# A minibinder on the helical face of a PIG-L family deacetylase

The binder covers a patch of two helices and their neighbouring loops on a bacterial PIG-L family deacetylase. The patch has a hydrophobic centre and a rim of lysines and acidic side chains.

Target sequence: MKKVLVIAAHPDDEVLGVGGTIIKLVEKDYEIYTYILTDGSSTQYYGDTKKLNQKKEETFKANDILGVKEVIFGNLPDMKLDTISHVKINNEIEKITNKIEPEIIFTHHSGDVNKDHKLIFESTLVVCRPLPGNNIKKIYSYEVPSSTEWGDNKTKDYFIPNIYVTLNKKQINKKCLAMEKYKTELRDYPHPRSLKSIINCSQHRGNQVGYDYAESFILIRELS

Starting binder sequence: GDDFDYGNPEDRKKAIELIAEYVIDEYGYDPDNYGSKRKRQSIALKAMVIYFVLADDDDDLDYLSDENTDKFYNILKKAAKKYKEAKQ

Backbone model:
Amino acid sequence: MKKVLVIAAHPDDEVLGVGGTIIKLVEKDYEIYTYILTDGSSTQYYGDTKKLNQKKEETFKANDILGVKEVIFGNLPDMKLDTISHVKINNEIEKITNKIEPEIIFTHHSGDVNKDHKLIFESTLVVCRPLPGNNIKKIYSYEVPSSTEWGDNKTKDYFIPNIYVTLNKKQINKKCLAMEKYKTELRDYPHPRSLKSIINCSQHRGNQVGYDYAESFILIRELS
Amino acid sequence: GDDFDYGNPEDRKKAIELIAEYVIDEYGYDPDNYGSKRKRQSIALKAMVIYFVLADDDDDLDYLSDENTDKFYNILKKAAKKYKEAKQ
């Protein structure tokens, strides 16, 4: 079974950035694993066990809609990854890549305004160096609405995709339903995390390549 | 039971009724409360997304069309009013 690992800093990043592609890959008999390094509530919901459990329940429901085989949580502090040694972040990601042995990895964009996303990109590349015995054949980075597009927009930081995964309407519907499960993160239009904005973003990327819908990525490295 | 038949109009009607109950219970939707256009369309879009996934319906309905969203909102509103009245 071909295995895919989606690495996300926070709950909902995996749906926003990769949700449609996850659905499409599941339909093609890929085994999808999502690794969410933080619980998304350590700074906002400090000490509130009920809110933490709600966020985890939302994550499981959303990933079930996508068809994800397993959701794996890291317990690293939300919005505080820059307070953690680079070696520790690397070790946390390496444990998961060793356990799953994925062929394909999706990770955050290097130029994202969110420091957690930047750090995870850097650590992903360190862990996924092409050494003998490493099963990883493809590494992609993805954008996250309400984060990547709010960056400095300098050429070096701008998300310039070179891979487009085309999607049909049923796949976009399931992506939107998965995001609807993240009730604490969902917002109303015109916020980038609104359902209408998510559909607009997918149409925009699709239209760039002559299709109704797409998600876009940067291919970092492929061994073929 | 809980099984939906994609081609069955009665199953589609039941799905809309269940979705109306869901948006009342989960989002506090009040079909009797006059709200802004954006708020009405927000509820309609959530309901439409659920409907199309549950019914596995690939209808040509454009989510972003105000006309289609308004049509679905009115269907949802009728079902939500019936549910709210029956619950009283």
């Amino acid at each position: 079974m071909k295995k895919v690992l989606v690495i996300a800093a926070h709950p909902d990043d995996e749906v926003l950035g990769v949700g449609g592609t996850i659905i499409k890959l599941v339909e093609k008999d890929y085994e999808i694993y999502t690794y969410i390094l933080t619980d998304g509530s350590s700074t906002q919901y400090y000490g509130d066990t009920k809110k933490l459990n709600q966020k985890k329940e939302e994550t499981f429901k959303a990933n079930d809609i996508l068809g994800v085989k397993e959701v794996i949580f890291g317990n690293l502090p939300d919005m505080k990854l820059d307070t953690i040694s680079h070696v520790k972040i690397n070790n946390e990601i390496e444990k998961i890549t060793n356990k799953i042995e994925p062929e394909i990895i999706f990770t955050h964009h290097s130029g994202d305004v969110n420091k957690d996303h930047k750090l995870i990109f850097e650590s992903t590349l360190v862990v996924c160096r092409p050494l003998p015995g490493n099963n990883i054949k493809k590494i992609y980075s993805y954008e996250v609405p309400s984060s990547t597009e709010w960056g400095d927009n300098k050429t070096k930081d701008y998300f310039i995709p070179n891979i487009y995964v085309t999607l049909n309407k049923k796949q976009i519907n399931k992506k939107c339903l998965a995001m609807e499960k993240y009730k604490t993160e969902l917002r109303d239009y015109p916020h980038p995390r609104s359902l209408k904005s998510i559909i607009n973003c997918s149409q925009h990327r699709g239209n760039q390549v002559g299709y109704d819908y797409a998600e876009s990525f940067i291919l970092i490295r492929e061994l073929s | 039971g809980d099984d939906f038949d994609y081609g069955n109009p009665e199953d589609r009607k039941k799905a809309i009724e269940l979705i109306a109950e869901y948006v009342i219970d989960e989002y506090g939707y009040d079909p009797d409360n006059y709200g802004s256009k954006r708020k009405r369309q927000s509820i309609a879009l959530k309901a439409m997304v659920i409907y199309f996934v549950l019914a596995d319906d690939d209808d040509d309905l454009d989510y972003l069309s105000d006309e289609n969203t308004d049509k679905f909102y009115n269907i949802l509103k009728k079902a939500a009013k019936k549910y709210k009245e029956a619950k009283q």

None of these binders has been made or assayed; structures and binding effects alike are computed. All swaps are in the binder, and residues numbered 169 or higher belong to the target.

At the start, the binder's second helix lays Leu45, Val49 and Val53 across the target's Cys176, Leu177, Leu195 and Ile199. Its first helix presents Tyr22 and Tyr27 to Glu180 and Lys183, and an acidic loop runs past Lys169 and Lys170. Each candidate is built on and compared with the reference, the best design so far.

## 1. Positions 26, 56, 60 and 62

Swapping glutamate 26 to tryptophan, aspartate 56 to glutamate, aspartate 60 to tryptophan and aspartate 62 to tyrosine is predicted to be strongly deleterious. In the reference, Glu26 and Asp56 form salt bridges with Lys183 and Lys170. The candidate cannot be placed reliably, perhaps because it trades three acids for bulky rings against a lysine-rich surface.

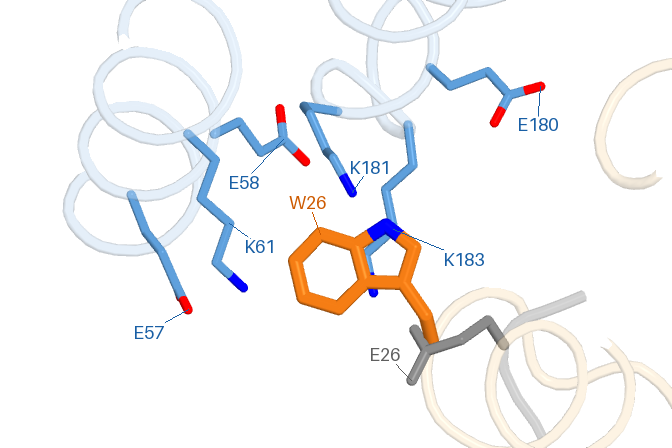
Glutamate 26 to tryptophan near target Glu180, Lys181 and Lys183, with the old side chain gray, the new one orange and target residues blue. Throughout, dashed lines are the polar contacts of just the one model drawn; the discussion ignores those that don't recur across predictions.

## 2. Positions 21, 38, 46 and 75

Glutamate 21 to glutamine, arginine 38 to tyrosine, lysine 46 to leucine and isoleucine 75 to lysine are together predicted to be neutral. Leu46 gives up the salt bridge to Asp188 but still rests against Leu195, while Tyr38 adds possibly compensating packing with Tyr189 and Pro190. Positions 21 and 75 make no lasting contact, and the reference stands.

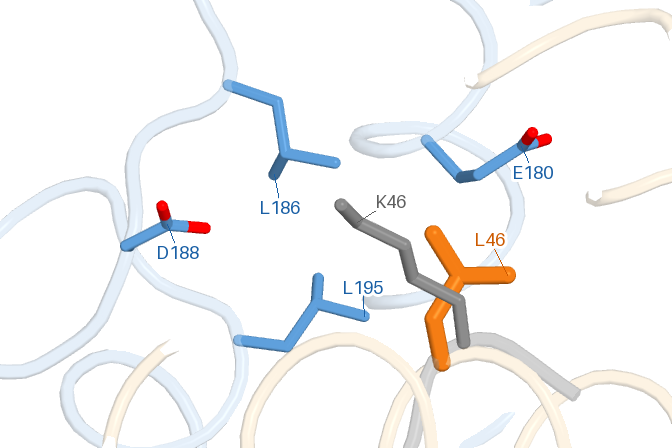
Lysine 46 to leucine among target Glu180, Leu186, Asp188 and Leu195.

## 3. Positions 27, 46 and 61

With tyrosine 27 to arginine, lysine 46 to arginine and leucine 61 to glutamate, predicted affinity decreases. Tyr27 normally hydrogen-bonds to Glu180 and lies against Lys183. Losing its ring may matter, but the new binding geometry is too uncertain to tell.

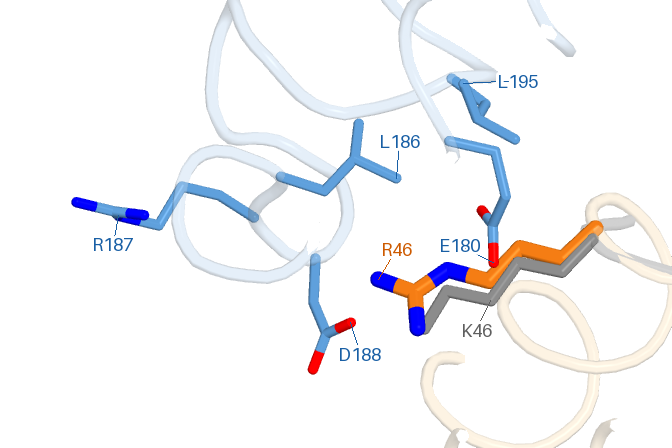
Lysine 46 to arginine near target Leu186, Asp188 and Leu195.

## 4. Positions 49, 50, 56 and 58

Valine 49 to glutamate, isoleucine 50 to valine, aspartate 56 to leucine and aspartate 58 to asparagine are predicted to weaken binding greatly. No dependable complex emerges. Val49 sits on Cys176 and Leu177, where a carboxylate would probably be costly to strip of water, and Leu56 cannot keep the salt bridge to Lys170.

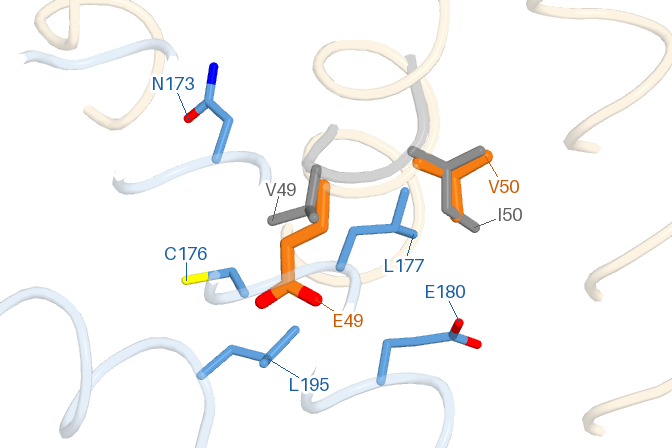
Valine 49 to glutamate and isoleucine 50 to valine, overlaid on the reference pose near target Cys176, Leu177 and Glu180.

## 5. Positions 38, 42, 46 and 61

After swapping arginine 38 to serine, serine 42 to asparagine, lysine 46 to arginine and leucine 61 to aspartate, the modelled interaction gets weaker. Ser42 and Lys46 both engage Asp188 in the reference. Enlarging both may disturb that arrangement, although the candidate's own contacts are unresolved.

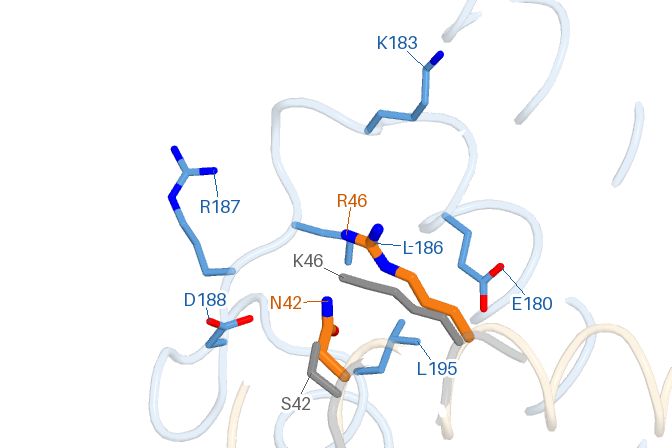
Lysine 46 to arginine and serine 42 to asparagine near target Leu186, Arg187 and Asp188.

## 6. Positions 53, 63 and 64

Valine 53 to glutamate, tyrosine 63 to phenylalanine and leucine 64 to phenylalanine are predicted to strengthen binding. Glu53 keeps the contact with Leu177 and adds a salt bridge to Lys174, as suits a position where the hydrophobic centre meets the rim. Phe64 stays on Ile199 and reaches Tyr213. These gains plausibly outweigh the lost hydrogen bond from Tyr63 to Asn173. This candidate becomes the reference.

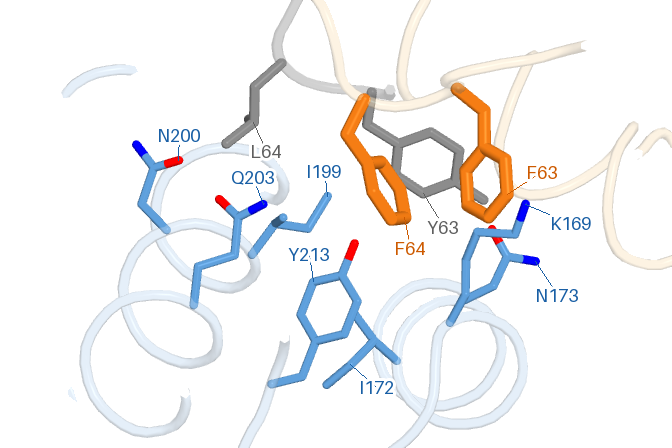
Leucine 64 to phenylalanine and tyrosine 63 to phenylalanine near target Lys169, Asn173, Ile199 and Tyr213.

## 7. Positions 27 and 42

With tyrosine 27 to tryptophan and serine 42 to tyrosine, predicted affinity decreases sharply. The original hydroxyls hydrogen-bond to Glu180 and Asp188, respectively. Both replacements can still donate a hydrogen bond, so their bulk may be why the binder finds no settled position.

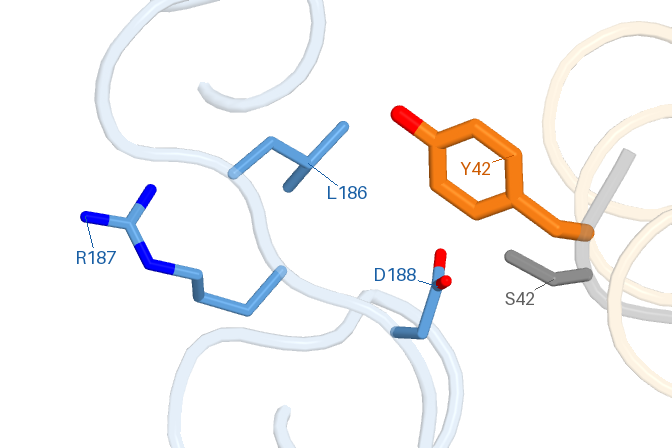
Serine 42 to tyrosine beside target Leu186, Arg187 and Asp188.

## 8. Positions 42, 52, 53 and 63

Swapping serine 42 to aspartate, phenylalanine 52 to tyrosine, glutamate 53 to aspartate and phenylalanine 63 to leucine is predicted to be beneficial. Asp42 lies close to the like-charged Asp188, but nestles against Tyr189 and hydrogen-bonds to its backbone, which may repay the repulsion. Asp53 preserves the Lys174 salt bridge, and Gln41 gains a hydrogen bond to Lys196, while Tyr52 and Leu63 only graze the target. All four swaps are carried forward.

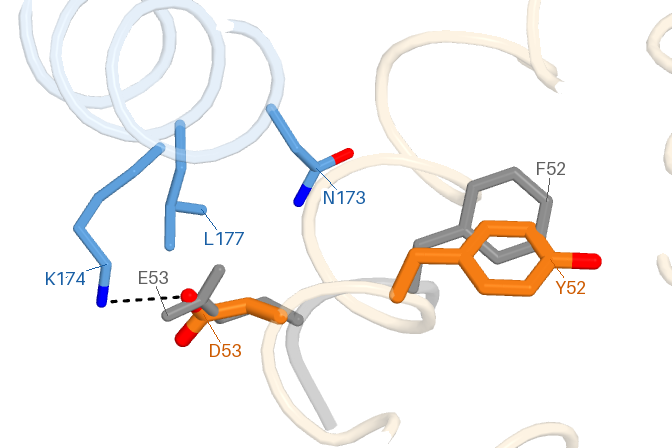
Glutamate 53 to aspartate and phenylalanine 52 to tyrosine near target Asn173, Lys174 and Leu177.

## 9. Positions 46 and 64

Lysine 46 to arginine with phenylalanine 64 to leucine is predicted to be deleterious. Arg46 adds a salt bridge to Asp188 and a hydrogen bond to the Arg187 backbone. However, Leu64 no longer reaches Asn173 or Tyr213, and the hydrogen bonds from Tyr22 to Lys183 and Gln41 to Lys196 disappear. The new polar contacts apparently do not cover these losses, though either swap could be responsible.

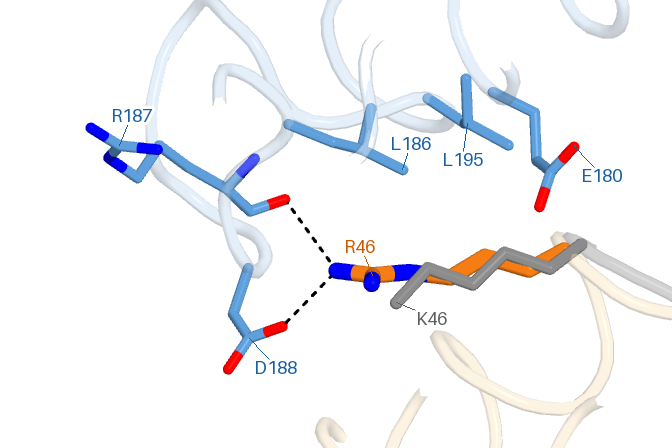
Lysine 46 to arginine beside target Leu186, Arg187, Asp188 and Leu195.

## 10. Positions 42, 52 and 53

On swapping aspartate 42 to leucine, tyrosine 52 to phenylalanine and aspartate 53 to alanine, the modelled interaction gets much weaker. Its geometry is uncertain, but nonpolar side chains can keep neither the hydrogen bond from position 42 to Tyr189 nor the salt bridge from 53 to Lys174. Phe52, present in earlier references, seems a less likely cause.

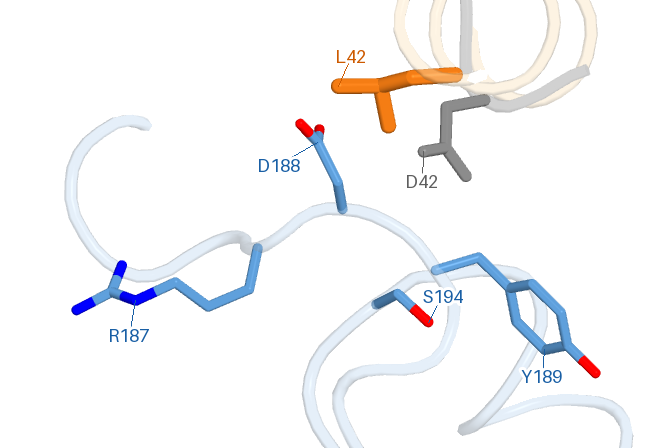
Aspartate 42 to leucine near target Asp188, Tyr189 and Ser194.

## 11. Positions 50, 63 and 66

Isoleucine 50 to glutamate, leucine 63 to isoleucine and aspartate 66 to histidine are predicted to weaken binding severely. Ile50 and Leu63 only brush the target, whereas Asp66 pairs with Lys196. With no trustworthy placement to inspect, the suspects are the loss of that pair and a new acid near Leu177 and Glu180.

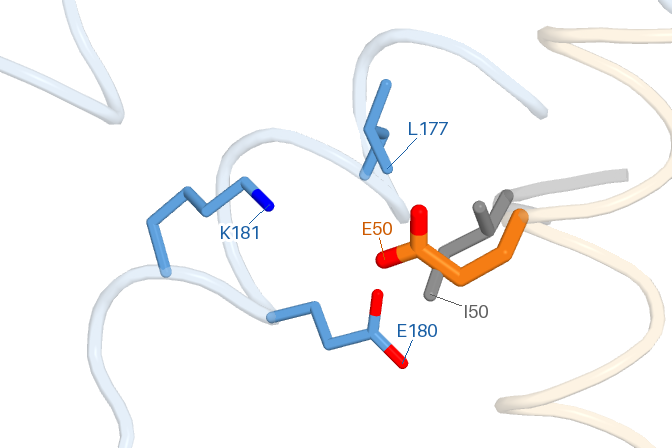
Isoleucine 50 to glutamate near target Leu177, Glu180 and Lys181.

## 12. Positions 8, 17, 49 and 78

Asparagine 8 to aspartate, glutamate 17 to lysine, valine 49 to tyrosine and lysine 78 to arginine are predicted to be highly deleterious. Of the original residues, only Val49 steadily touches the target, fitting against Asn173, Cys176 and Leu177. The candidate docks in no definite way, and a tyrosine ring may simply be too large here.

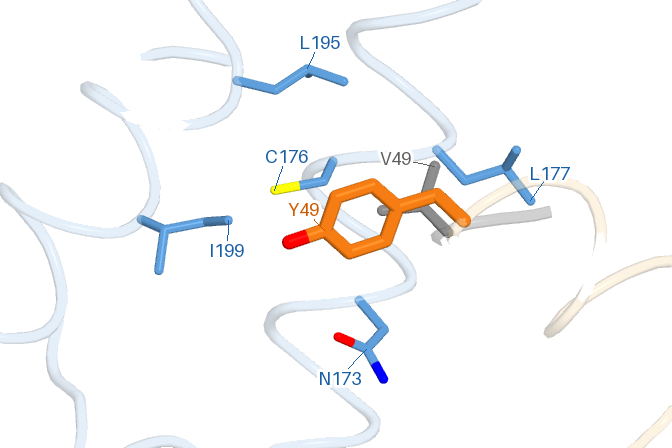
Valine 49 to tyrosine among target Asn173, Cys176, Leu177, Leu195 and Ile199.

## 13. Positions 26, 45 and 56

Glutamate 26 to alanine, leucine 45 to tyrosine and aspartate 56 to valine leave predicted affinity about unchanged. Tyr45 retains Leu195 and Lys196 and also reaches Ile199, while Tyr52 settles against Lys170 and Asn173. This packing may offset the lost salt bridge from Asp56 to Lys170 and the fading contact of position 26 with Lys183. The swaps are not kept.

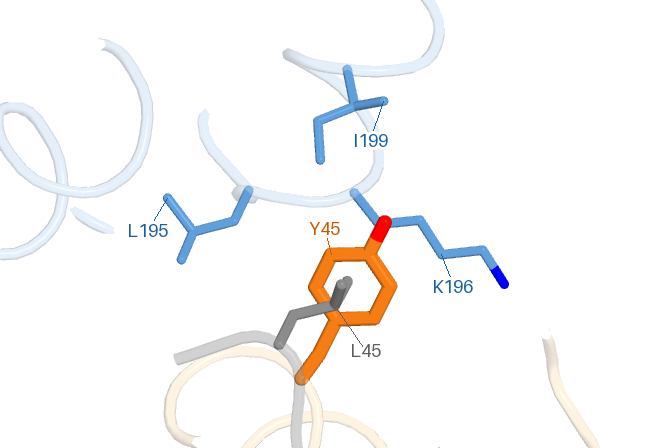
Leucine 45 to tyrosine beside target Leu195, Lys196 and Ile199.

## 14. Positions 59 and 61

With aspartate 59 to glycine and leucine 61 to glutamate, predicted affinity increases. Both loop positions merely skim Lys169 before and after, although Leu63 now leans on that lysine. The contacts explain little; glycine's flexibility may let the loop settle better. Both swaps enter the reference.

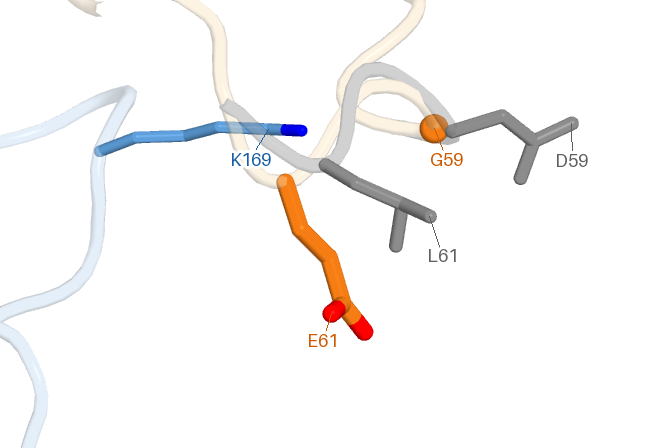
Aspartate 59 to glycine and leucine 61 to glutamate near target Lys169.

## 15. Positions 27, 42 and 63

Tyrosine 27 to arginine, aspartate 42 to serine and leucine 63 to phenylalanine make the modelled interaction far weaker. Arg27 forms a salt bridge with Glu180, but Tyr22 loses its hydrogen bond to Lys183. Ser42 bonds to Asp188 in place of Tyr189, Phe63 hardly meets Lys169, and Arg38 and Gln41 release Tyr189 and Lys196. The new charge pair seems a poor exchange for such widespread loosening.

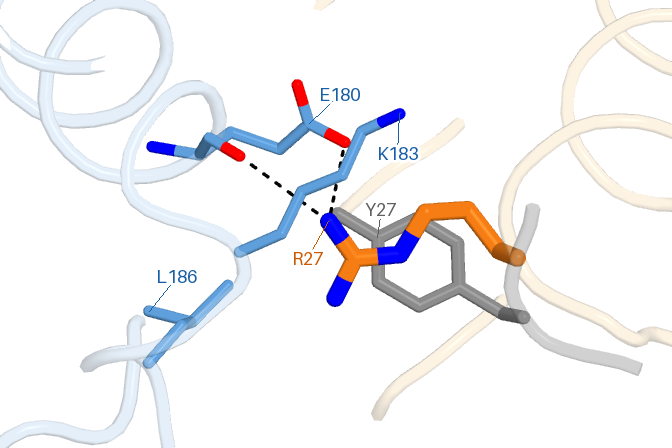
Tyrosine 27 to arginine near target Glu180, Lys183 and Leu186.

## 16. Positions 45, 46, 50 and 66

With leucine 45 to methionine, lysine 46 to glutamate, isoleucine 50 to tryptophan and aspartate 66 to glutamate, predicted affinity decreases steeply. No reliable arrangement is found. Lys46 lies along Leu186 and Leu195, near Glu180 and Asp188, so an acid there is probably repelled. Trp50 may also crowd the helix carrying Leu177.

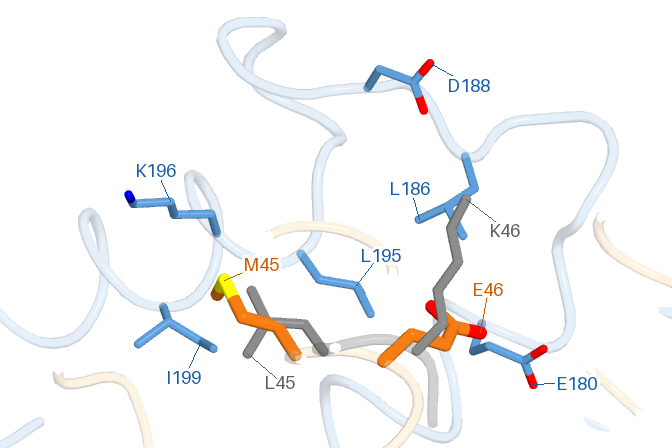
Lysine 46 to glutamate and leucine 45 to methionine, overlaid on the reference pose near target Glu180, Asp188, Leu195 and Lys196.

## What this surface wants from a binder

The best design is candidate 14, which includes the changes from candidates 6 and 8 and is predicted to bind far better than the start. It differs from the start by Asp42, Tyr52, Asp53, Gly59, Glu61, Leu63 and Phe64.

Final binder sequence: GDDFDYGNPEDRKKAIELIAEYVIDEYGYDPDNYGSKRKRQDIALKAMVIYYDLADDDGDEDLFSDENTDKFYNILKKAAKKYKEAKQ

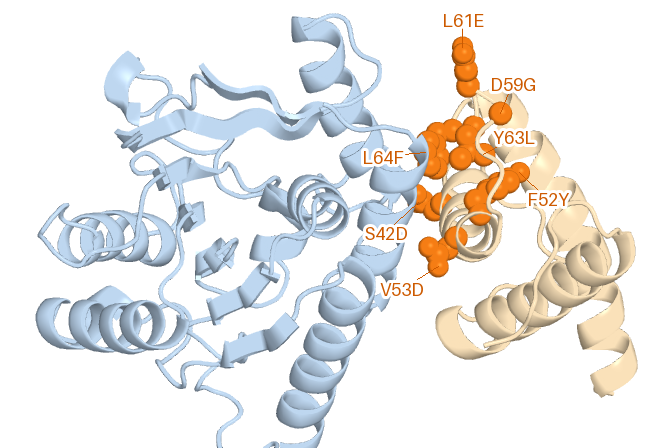
The final complex, with the target pale blue, the binder pale orange and side chains that differ from the start as orange spheres.

Because swaps always come in groups, preferences at single positions are inferences. At the centre, the predictions favor a compact valine at binder position 49 over Cys176 and Leu177, leucine or tyrosine at 45 over Leu195, and phenylalanine at 64 against Ile199 and Tyr213. Position 46 suits an aliphatic stretch, from lysine or leucine.

On the rim, they favor tyrosines at 22 and 27 facing Glu180 and Lys183, aspartate at 42 against the Tyr189 backbone, and acids at 53 and 66 for Lys174 and Lys196. The acids at 26 and 56 appear replaceable when packing improves elsewhere.

The predictions disfavor candidates with charge or extra bulk at 49 and 50, large side chains at 42, arginine or glutamate at 46, or a replacement for Tyr27. An added salt bridge is no guarantee of higher predicted affinity when established packing and hydrogen bonds are lost along with it.